User: Which surface of the target does this binder cover? The target is a DUF3224 domain-containing protein from an unclassified Roseateles.

Target: MSSATTPTGPHTARGQFSVKIGAPEAMPAPAGGTPMFRRSLDKRYEGELQGQALGEMLAAGQPQAGAAAYTALESFVGQLQGRSGSFALAHLGLMSEGQQDLRIAIVPGSGQGELAGISGALLLRIEAGVHHYELKYRLAP

Starting binder: DEKEEIIEELVRELRENDFEDFQEFYEFIKRFFDKRGLSPKSKEWQEAFNSNPAFQEVLEKYLELLI

Predicted complex (target, then binder):
């Protein structure tokens, strides 16, 4: 079987999404430990990535004080530039002095359907309250 | 109790604003405490923020701009 008819990449897909976070649920911690919270994520992607993602985030720290972190996993189902399938994204956000360093990557091996073998990363830009994304990805050879 | 009153005042001021991103929200809060000579980093401050429903409602609005 040949991959010559399907370019591996790199590819870029752009658009925007909406997100709703759920209410915080306290996580267990050892006595004296840092309080941590879990929240649900519900995201709707529009544009060149179209579909829904559901996930969970884990958070610690005080973002209003400029020092916090979150991790998340989200499971996406939909279409990517005309290809139907699914994949997962992993997030790591680290905030210090109010500045967030955010990395979002496709979970290796999570691609299914026409997206089997997908790898890549998602860049996020917030402008006037709008979540703009740029998914940079590769497909299986 | 004293921290709770300060947080309620903060919430009133936050609600008078419509910040465009999380950075503006954070910087406003930082200035609020700087003007009062306070650094709200203690466990007691953390507990006061976490237990204030009005503050948590405002915070959730801006948290969505981080993810």
């Amino acid at each position: 079987m040949s991959s010559a008819t399907t370019p591996t990449g790199p590819h870029t897909a752009r658009g925007q999404f909406s997100v709703k976070i759920g209410a915080p649920e306290a996580m267990p911690a050892p006595a004296g430990g840092t309080p941590m919270f879990r929240r649900s994520l519900d995201k709707r992607y529009e544009g060149e990535l179209q579909g829904q993602a559901l996930g969970e985030m884990l958070a610690a720290g005080q973002p209003q004080a400029g020092a916090a972190a979150y991790t998340a996993l989200e499971s996406f189902v939909g279409q990517l530039q005309g290809r139907s399938g699914s994949f997962a994204l992993a997030h790591l956000g680290l905030m210090s002095e109010g500045q967030q360093d955010l990395r979002i990557a496709i979970v290796p091996g999570s691609g299914q359907g026409e997206l089997a073998g997908i790898s890549g990363a998602l860049l996020l830009r917030i402008e006037a309250g709008v979540h703009h994304y740029e998914l940079k990805y590769r497909l299986a050879p | 109790d004293e921290k709770e009153e300060i947080i309620e005042e903060l919430v009133r001021e936050l609600r008078e604003n419509d910040f465009e991103d999380f950075q503006e929200f954070y910087e406003f809060i930082k200035r609020f405490f700087d003007k009062r000579g306070l650094s709200p980093k203690s466990k007691e401050w953390q507990e006061a923020f976490n237990s204030n429903p009005a503050f948590q409602e405002v915070l959730e609005k801006y948290l969505e701009l981080l993810i």

Reply: It covers a sheet of strands bearing target Val19, Ile21, Leu41, Met57 and Tyr70, a short helix at Pro63 to Ala65, and nearby loops. The minibinder's fourth helix and tail lie on the strands, while Phe22 and Tyr26 of its second helix reach the short helix and the region from target Met95 to Gly98. All structures and outcomes here are computed, with none measured experimentally.

User: Assess whether Q23H with I67V damages binding.

Reply: It doesn't; predicted binding is about level, so the starting design remains the incumbent. Binder His23 keeps glutamine's hydrogen bond to target Gln99 and adds one to the Gly98 backbone. At the binder's tail, Val67 still rests on target Leu41, Met57 and Tyr70, adding Val19 and a backbone hydrogen bond to Lys43. These extra contacts bring no clear gain.

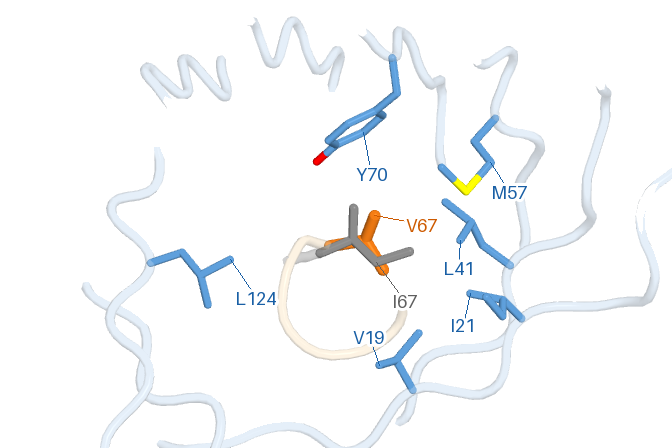
I67V near target Val19, Leu41, Met57 and Tyr70, with the old side chain gray, the new one orange and target residues blue. These views use one predicted model apiece and draw its polar contacts as dashes; only those that persist from model to model count as bonds in the text.

User: If we swap in F22Y, F55H, E60F and I67M, does the binder hold on differently?

Reply: Yes, it is predicted to lose hold. Binder Tyr22 hydrogen-bonds to the target backbone but leaves Pro63, and the pose shifts. Binder His55 loses target Gln64, and Phe60 cannot keep glutamate's salt bridge to target Arg39. Met67 retains the tail's contacts, so the other mutations look likelier causes.

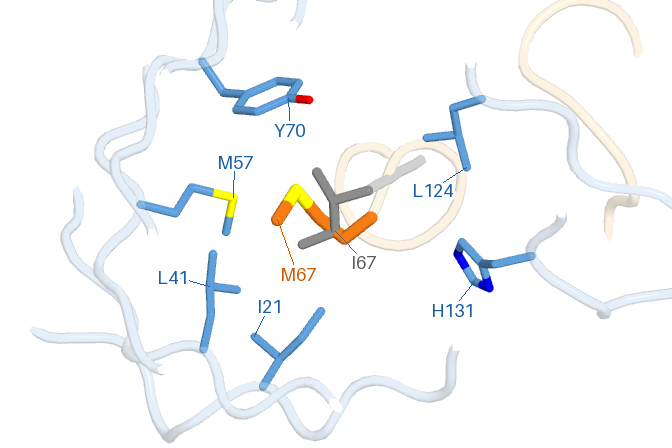
I67M near target Ile21, Leu41, Met57 and Tyr70.

User: Would Y26F, N50M, E60L and L66V make the binder better?

Reply: Probably not; the model looks worse. Binder Phe26 keeps tyrosine's contacts, and Met50 settles against target Phe37. However, binder Leu60 gives up the salt bridge to target Arg39, and the shorter Val66 no longer reaches target Met95. Either loss could matter.

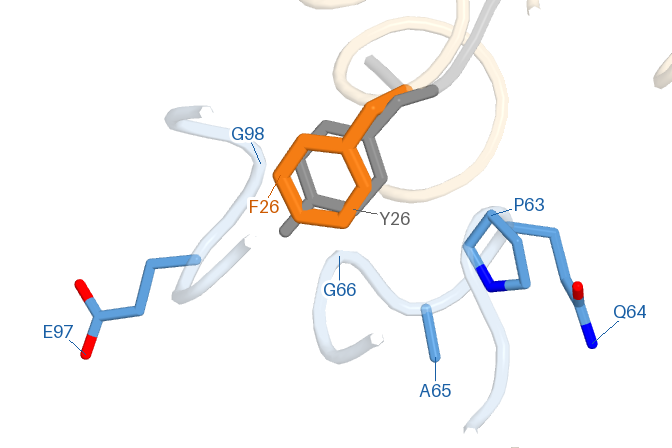
Y26F near target Ala65, Gly66, Glu97 and Gly98.

User: Assess whether Q46S with I67Y damages binding.

Reply: It does; predicted binding suffers. Binder Ser46, in the third helix, still touches target Gln62. Tyr67 trades target Leu41 for Ile21, which binder Leu63 stops touching. The ring may be too bulky for this patch.

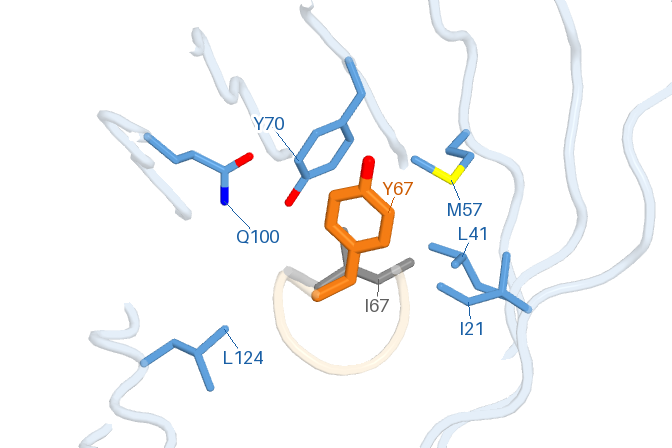
I67Y near target Ile21, Leu41, Met57 and Tyr70.

User: Does swapping in F25L and L65F change the hold?

Reply: Yes, the predicted hold is far weaker. Binder Phe25 only grazes target Gln64, and leucine loses even that. Binder Phe65 keeps target Ile126 but exchanges Gly129 for His131, while binder Glu64 loses its hydrogen bond to the target Ile21 backbone. The larger ring may unseat the end of the fourth helix.

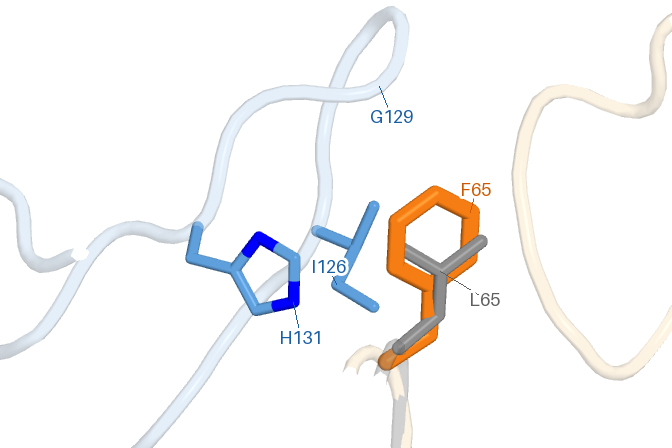
L65F near target Ile126, Gly129 and His131.

User: Would Y26Q with I67V make a better binder?

Reply: Probably not; the prediction is far worse. Binder Tyr26 spreads across target Ala65, Gly66, Glu97 and Gly98, where the glycines leave backbone open to a flat ring. Glutamine abandons this surface for target Gln64 and a hydrogen bond to the Pro63 backbone. Val67 keeps the tail's contacts and is tolerated in the first mutant, so suspicion falls on Y26Q.

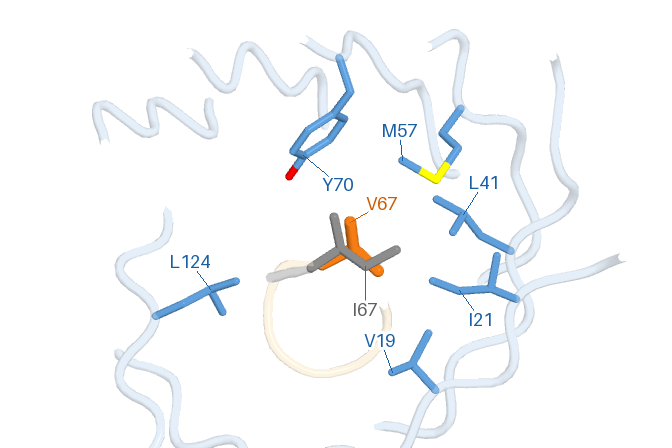
I67V near target Ile21, Leu41, Met57 and Tyr70.

User: Assess whether F22L with Y26H damages binding.

Reply: It does; predicted binding suffers badly. Binder Leu22 still meets target Pro63 and Met95. His26 hydrogen-bonds to the target backbone at Gln64 and Gly66 but loses Glu97, and binder Leu66 lets go of target Met95 and its hydrogen bond to Gln100. Smaller side chains may fill this region less well.

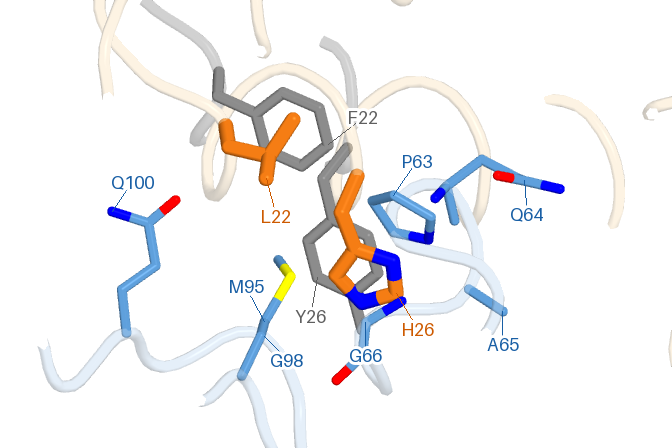
Y26H and F22L near target Pro63, Gln64, Gly66 and Met95.

User: With F22A, L63A, E64S and L65K, does the binder hold on differently?

Reply: Yes, it is predicted to fare far worse, and no reliable bound arrangement emerges. The original side chains cover target Val19, Ile21, Pro63, Met95 and Ile126. Shrinking or charging them plausibly removes too much hydrophobic contact, though there are no dependable new contacts to inspect.

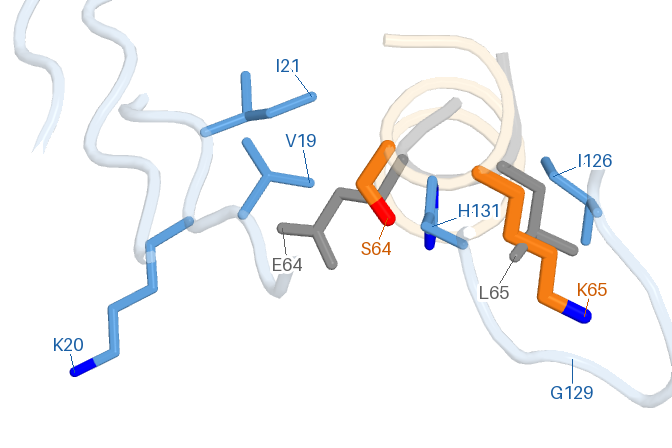
E64S and L65K near target Val19, Ile21, Ile126 and His131.

User: Would F49Q, L59G, E64D and I67L improve it?

Reply: Probably not; this mutant looks far worse in the model. Binder Gln49 gains a hydrogen bond to target Gln64, and Leu67 keeps the tail's contacts. But binder Gly59 loses target Pro63, and glycine tends to destabilize helices. The shorter binder Asp64 loses target Val19 and Ile21, keeping only its backbone hydrogen bond to His131.

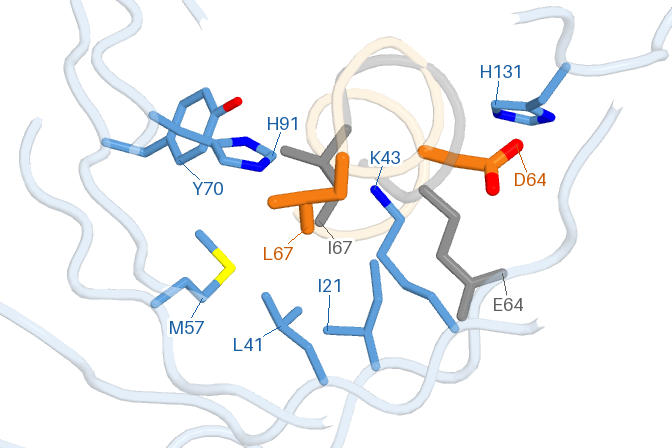
I67L and E64D near target Ile21, Leu41, Tyr70 and His131.

User: Assess whether E20Q, I29T, L63N and I67V damage binding.

Reply: They do; predicted binding drops sharply. Binder positions 20 and 29 remain marginal contacts, and Val67 stays seated. Binder Leu63 lies against target Ile21 and Pro63, whereas asparagine merely brushes Pro63. A polar amide probably suits these hydrophobic neighbors poorly.

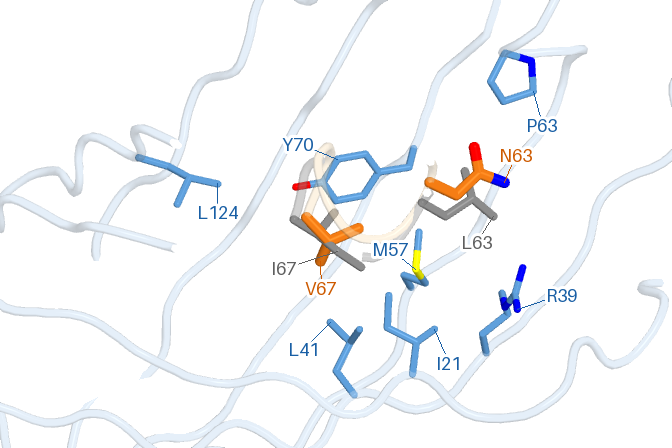
I67V and L63N near target Ile21, Leu41, Met57 and Pro63.

User: Do I29Q, F49R, L63W and I67V alter the hold?

Reply: Yes, it loses much of its predicted hold. Binder Gln29 and Arg49 only skim target Gln64, and Val67 stays in its patch. Binder Trp63 keeps target Pro63 but leaves Ile21 for Arg39, Met57 and Ala59, and binder Glu64 loses its hydrogen bond to target Ile21. Position 63 may need the right size as well as hydrophobicity.

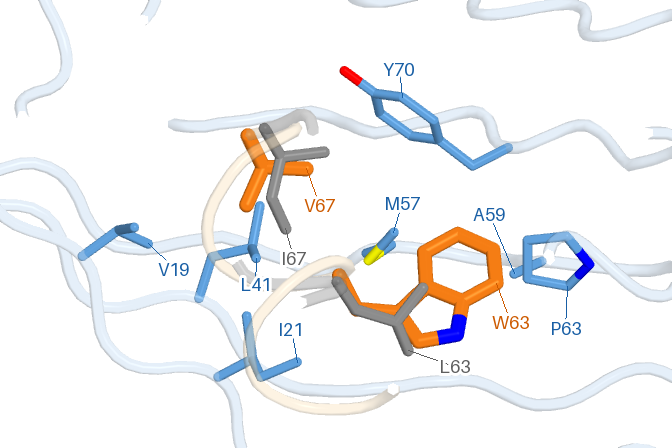
I67V and L63W near target Ile21, Met57, Ala59 and Pro63.

User: Would Q23L, Y26N, F49G and F55R make it better?

Reply: Probably not; it is predicted to be far worse. Binder Leu23 loses target Gln99, and Asn26 replaces the ring's broad contact with a hydrogen bond to the target Gly98 backbone. Binder Gly49 has no lasting contact, while Arg55 leaves target Gln64 to bond with Gln62. The pose shifts, and the blame cannot be divided.

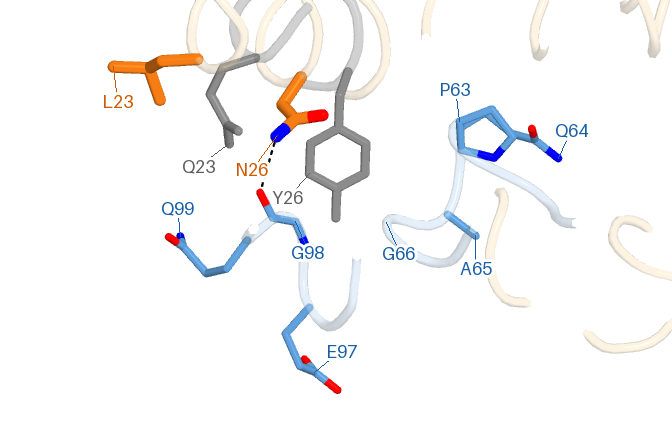
Y26N and Q23L near target Gly66, Glu97, Gly98 and Gln99.

User: Assess whether F49M with I67V damages binding.

Reply: It doesn't; predicted binding improves, and this mutant becomes the incumbent, carrying both mutations forward. Binder Met49 nestles against target Gln64, which phenylalanine hardly reaches, and binder Asn50 gains a hydrogen bond to that glutamine. Val67 again adds target Val19 and a backbone bond to Lys43. Methionine's flexibility may help it fit, but neither mutation is tested alone.

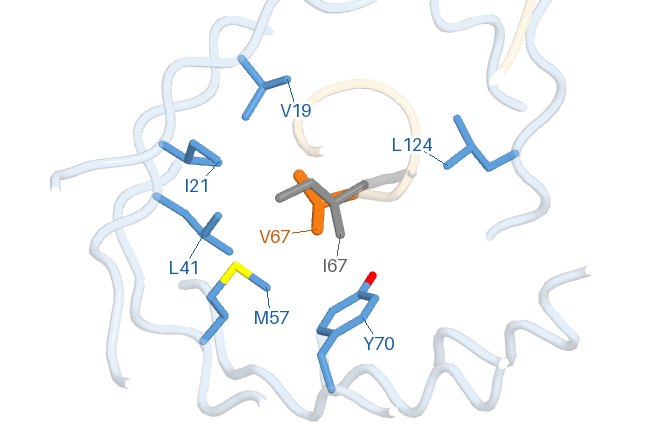
I67V near target Val19, Leu41, Met57 and Tyr70.

User: If we add P40R and E64D, does it hold on differently?

Reply: Yes, the modelled hold is weaker than the new incumbent's. Binder Arg40, replacing a loop proline at the interface's edge, forms a salt bridge with target Glu97. But binder Asp64 loses target Val19 and the hydrogen bond to the Ile21 backbone, and binder Val67 loses target Leu41 and Lys43. Aspartate again seems too short.

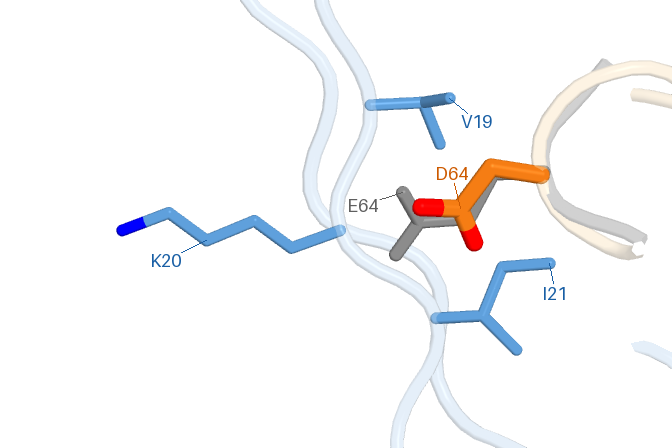
E64D near target Val19, Lys20 and Ile21.

User: Would F22R with L66V make the binder better?

Reply: Probably not; the prediction is far worse, with no trustworthy docking position. In the incumbent, binder Phe22 and Leu66 both lean on target Met95. Adding charge at one position and shortening the other may break up that hydrophobic cluster.

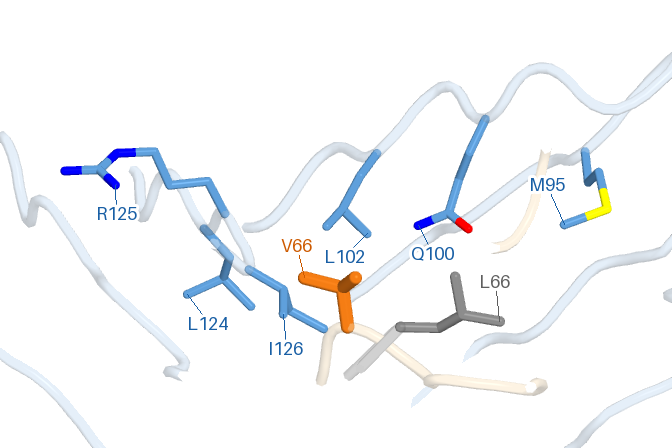
L66V near target Met95, Gln100 and Leu102.

User: Assess whether E20Q, Q23A, Y26L and L66I damage binding.

Reply: They do; predicted binding falls steeply. Binder Gln20 still bonds to target Gly129, but Ala23 loses target Gln99 and Ile66 loses target Met95. Binder Leu26 keeps only target Gln64 from tyrosine's footprint, suggesting that a hydrophobic side chain alone cannot replace the ring.

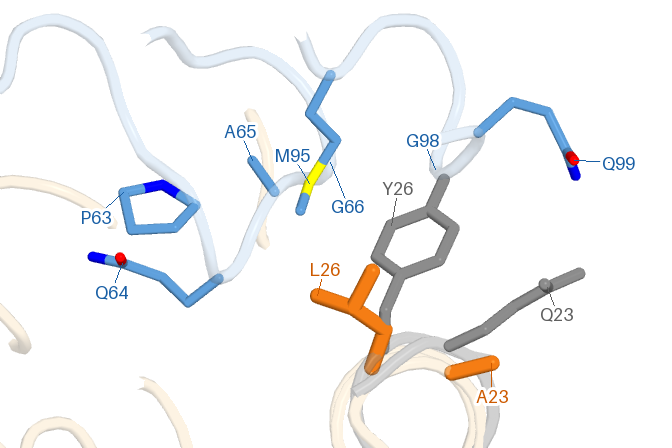
Y26L and Q23A near target Gln64, Gly66, Gly98 and Gln99.

User: If we swap in E20G, E47K, E60D and L63I, does the hold change?

Reply: Yes, it is predicted to hold on better, and this mutant becomes the incumbent. Binder Gly20 loses target Ala128 but keeps the backbone hydrogen bond to Gly129, which needs no side chain. Position 47 makes no lasting target contact before or after. Binder Asp60 preserves the salt bridge to target Arg39, Ile63 keeps target Ile21 and Pro63, and Leu65 picks up target Ile126. These modest changes don't clearly explain the gain, and no single mutation can take credit.

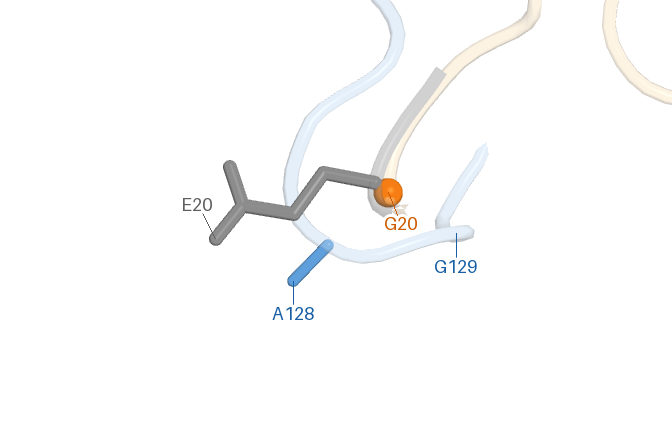
E20G near target Ala128 and Gly129.

User: Which design is best overall, and what does this target want?

Reply: That last mutant has the best predicted binding and a confidently modelled interface. It carries E20G, E47K, F49M, E60D, L63I and I67V.

Final binder: DEKEEIIEELVRELRENDFGDFQEFYEFIKRFFDKRGLSPKSKEWQKAMNSNPAFQEVLDKYIELLV

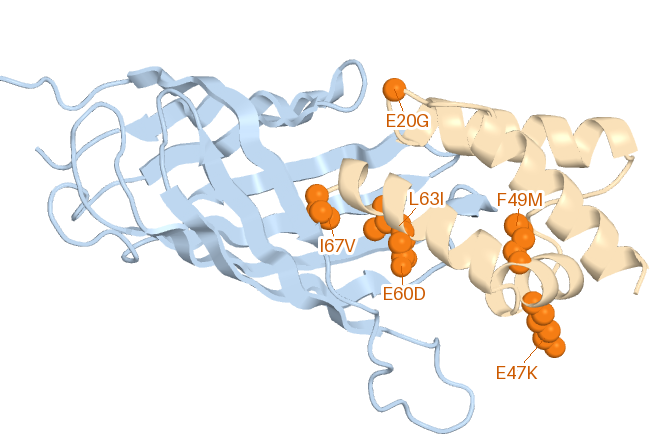
The whole final complex, with the target pale blue, the binder pale orange and side chains that differ from the start as orange spheres.

Since the mutations come in groups, each preference is an inference. The predictions favor binder Phe22 against target Pro63 and Met95, and binder Tyr26 across target Ala65, Gly66, Glu97 and Gly98. Along the fourth helix and tail, they favor leucine or isoleucine at binder position 63, leucines at 65 and 66, and a compact valine at 67 on the target's hydrophobic strands. Binder Met49 appears to suit target Gln64.

Among polar contacts, they favor an acid at binder position 60 facing target Arg39, and a glutamate at 64, long enough to reach the target Ile21 backbone. They disfavor shrinking or charging the hydrophobic anchors, putting bulky rings at binder positions 63, 65 or 67, and giving up broad packing for a new hydrogen bond.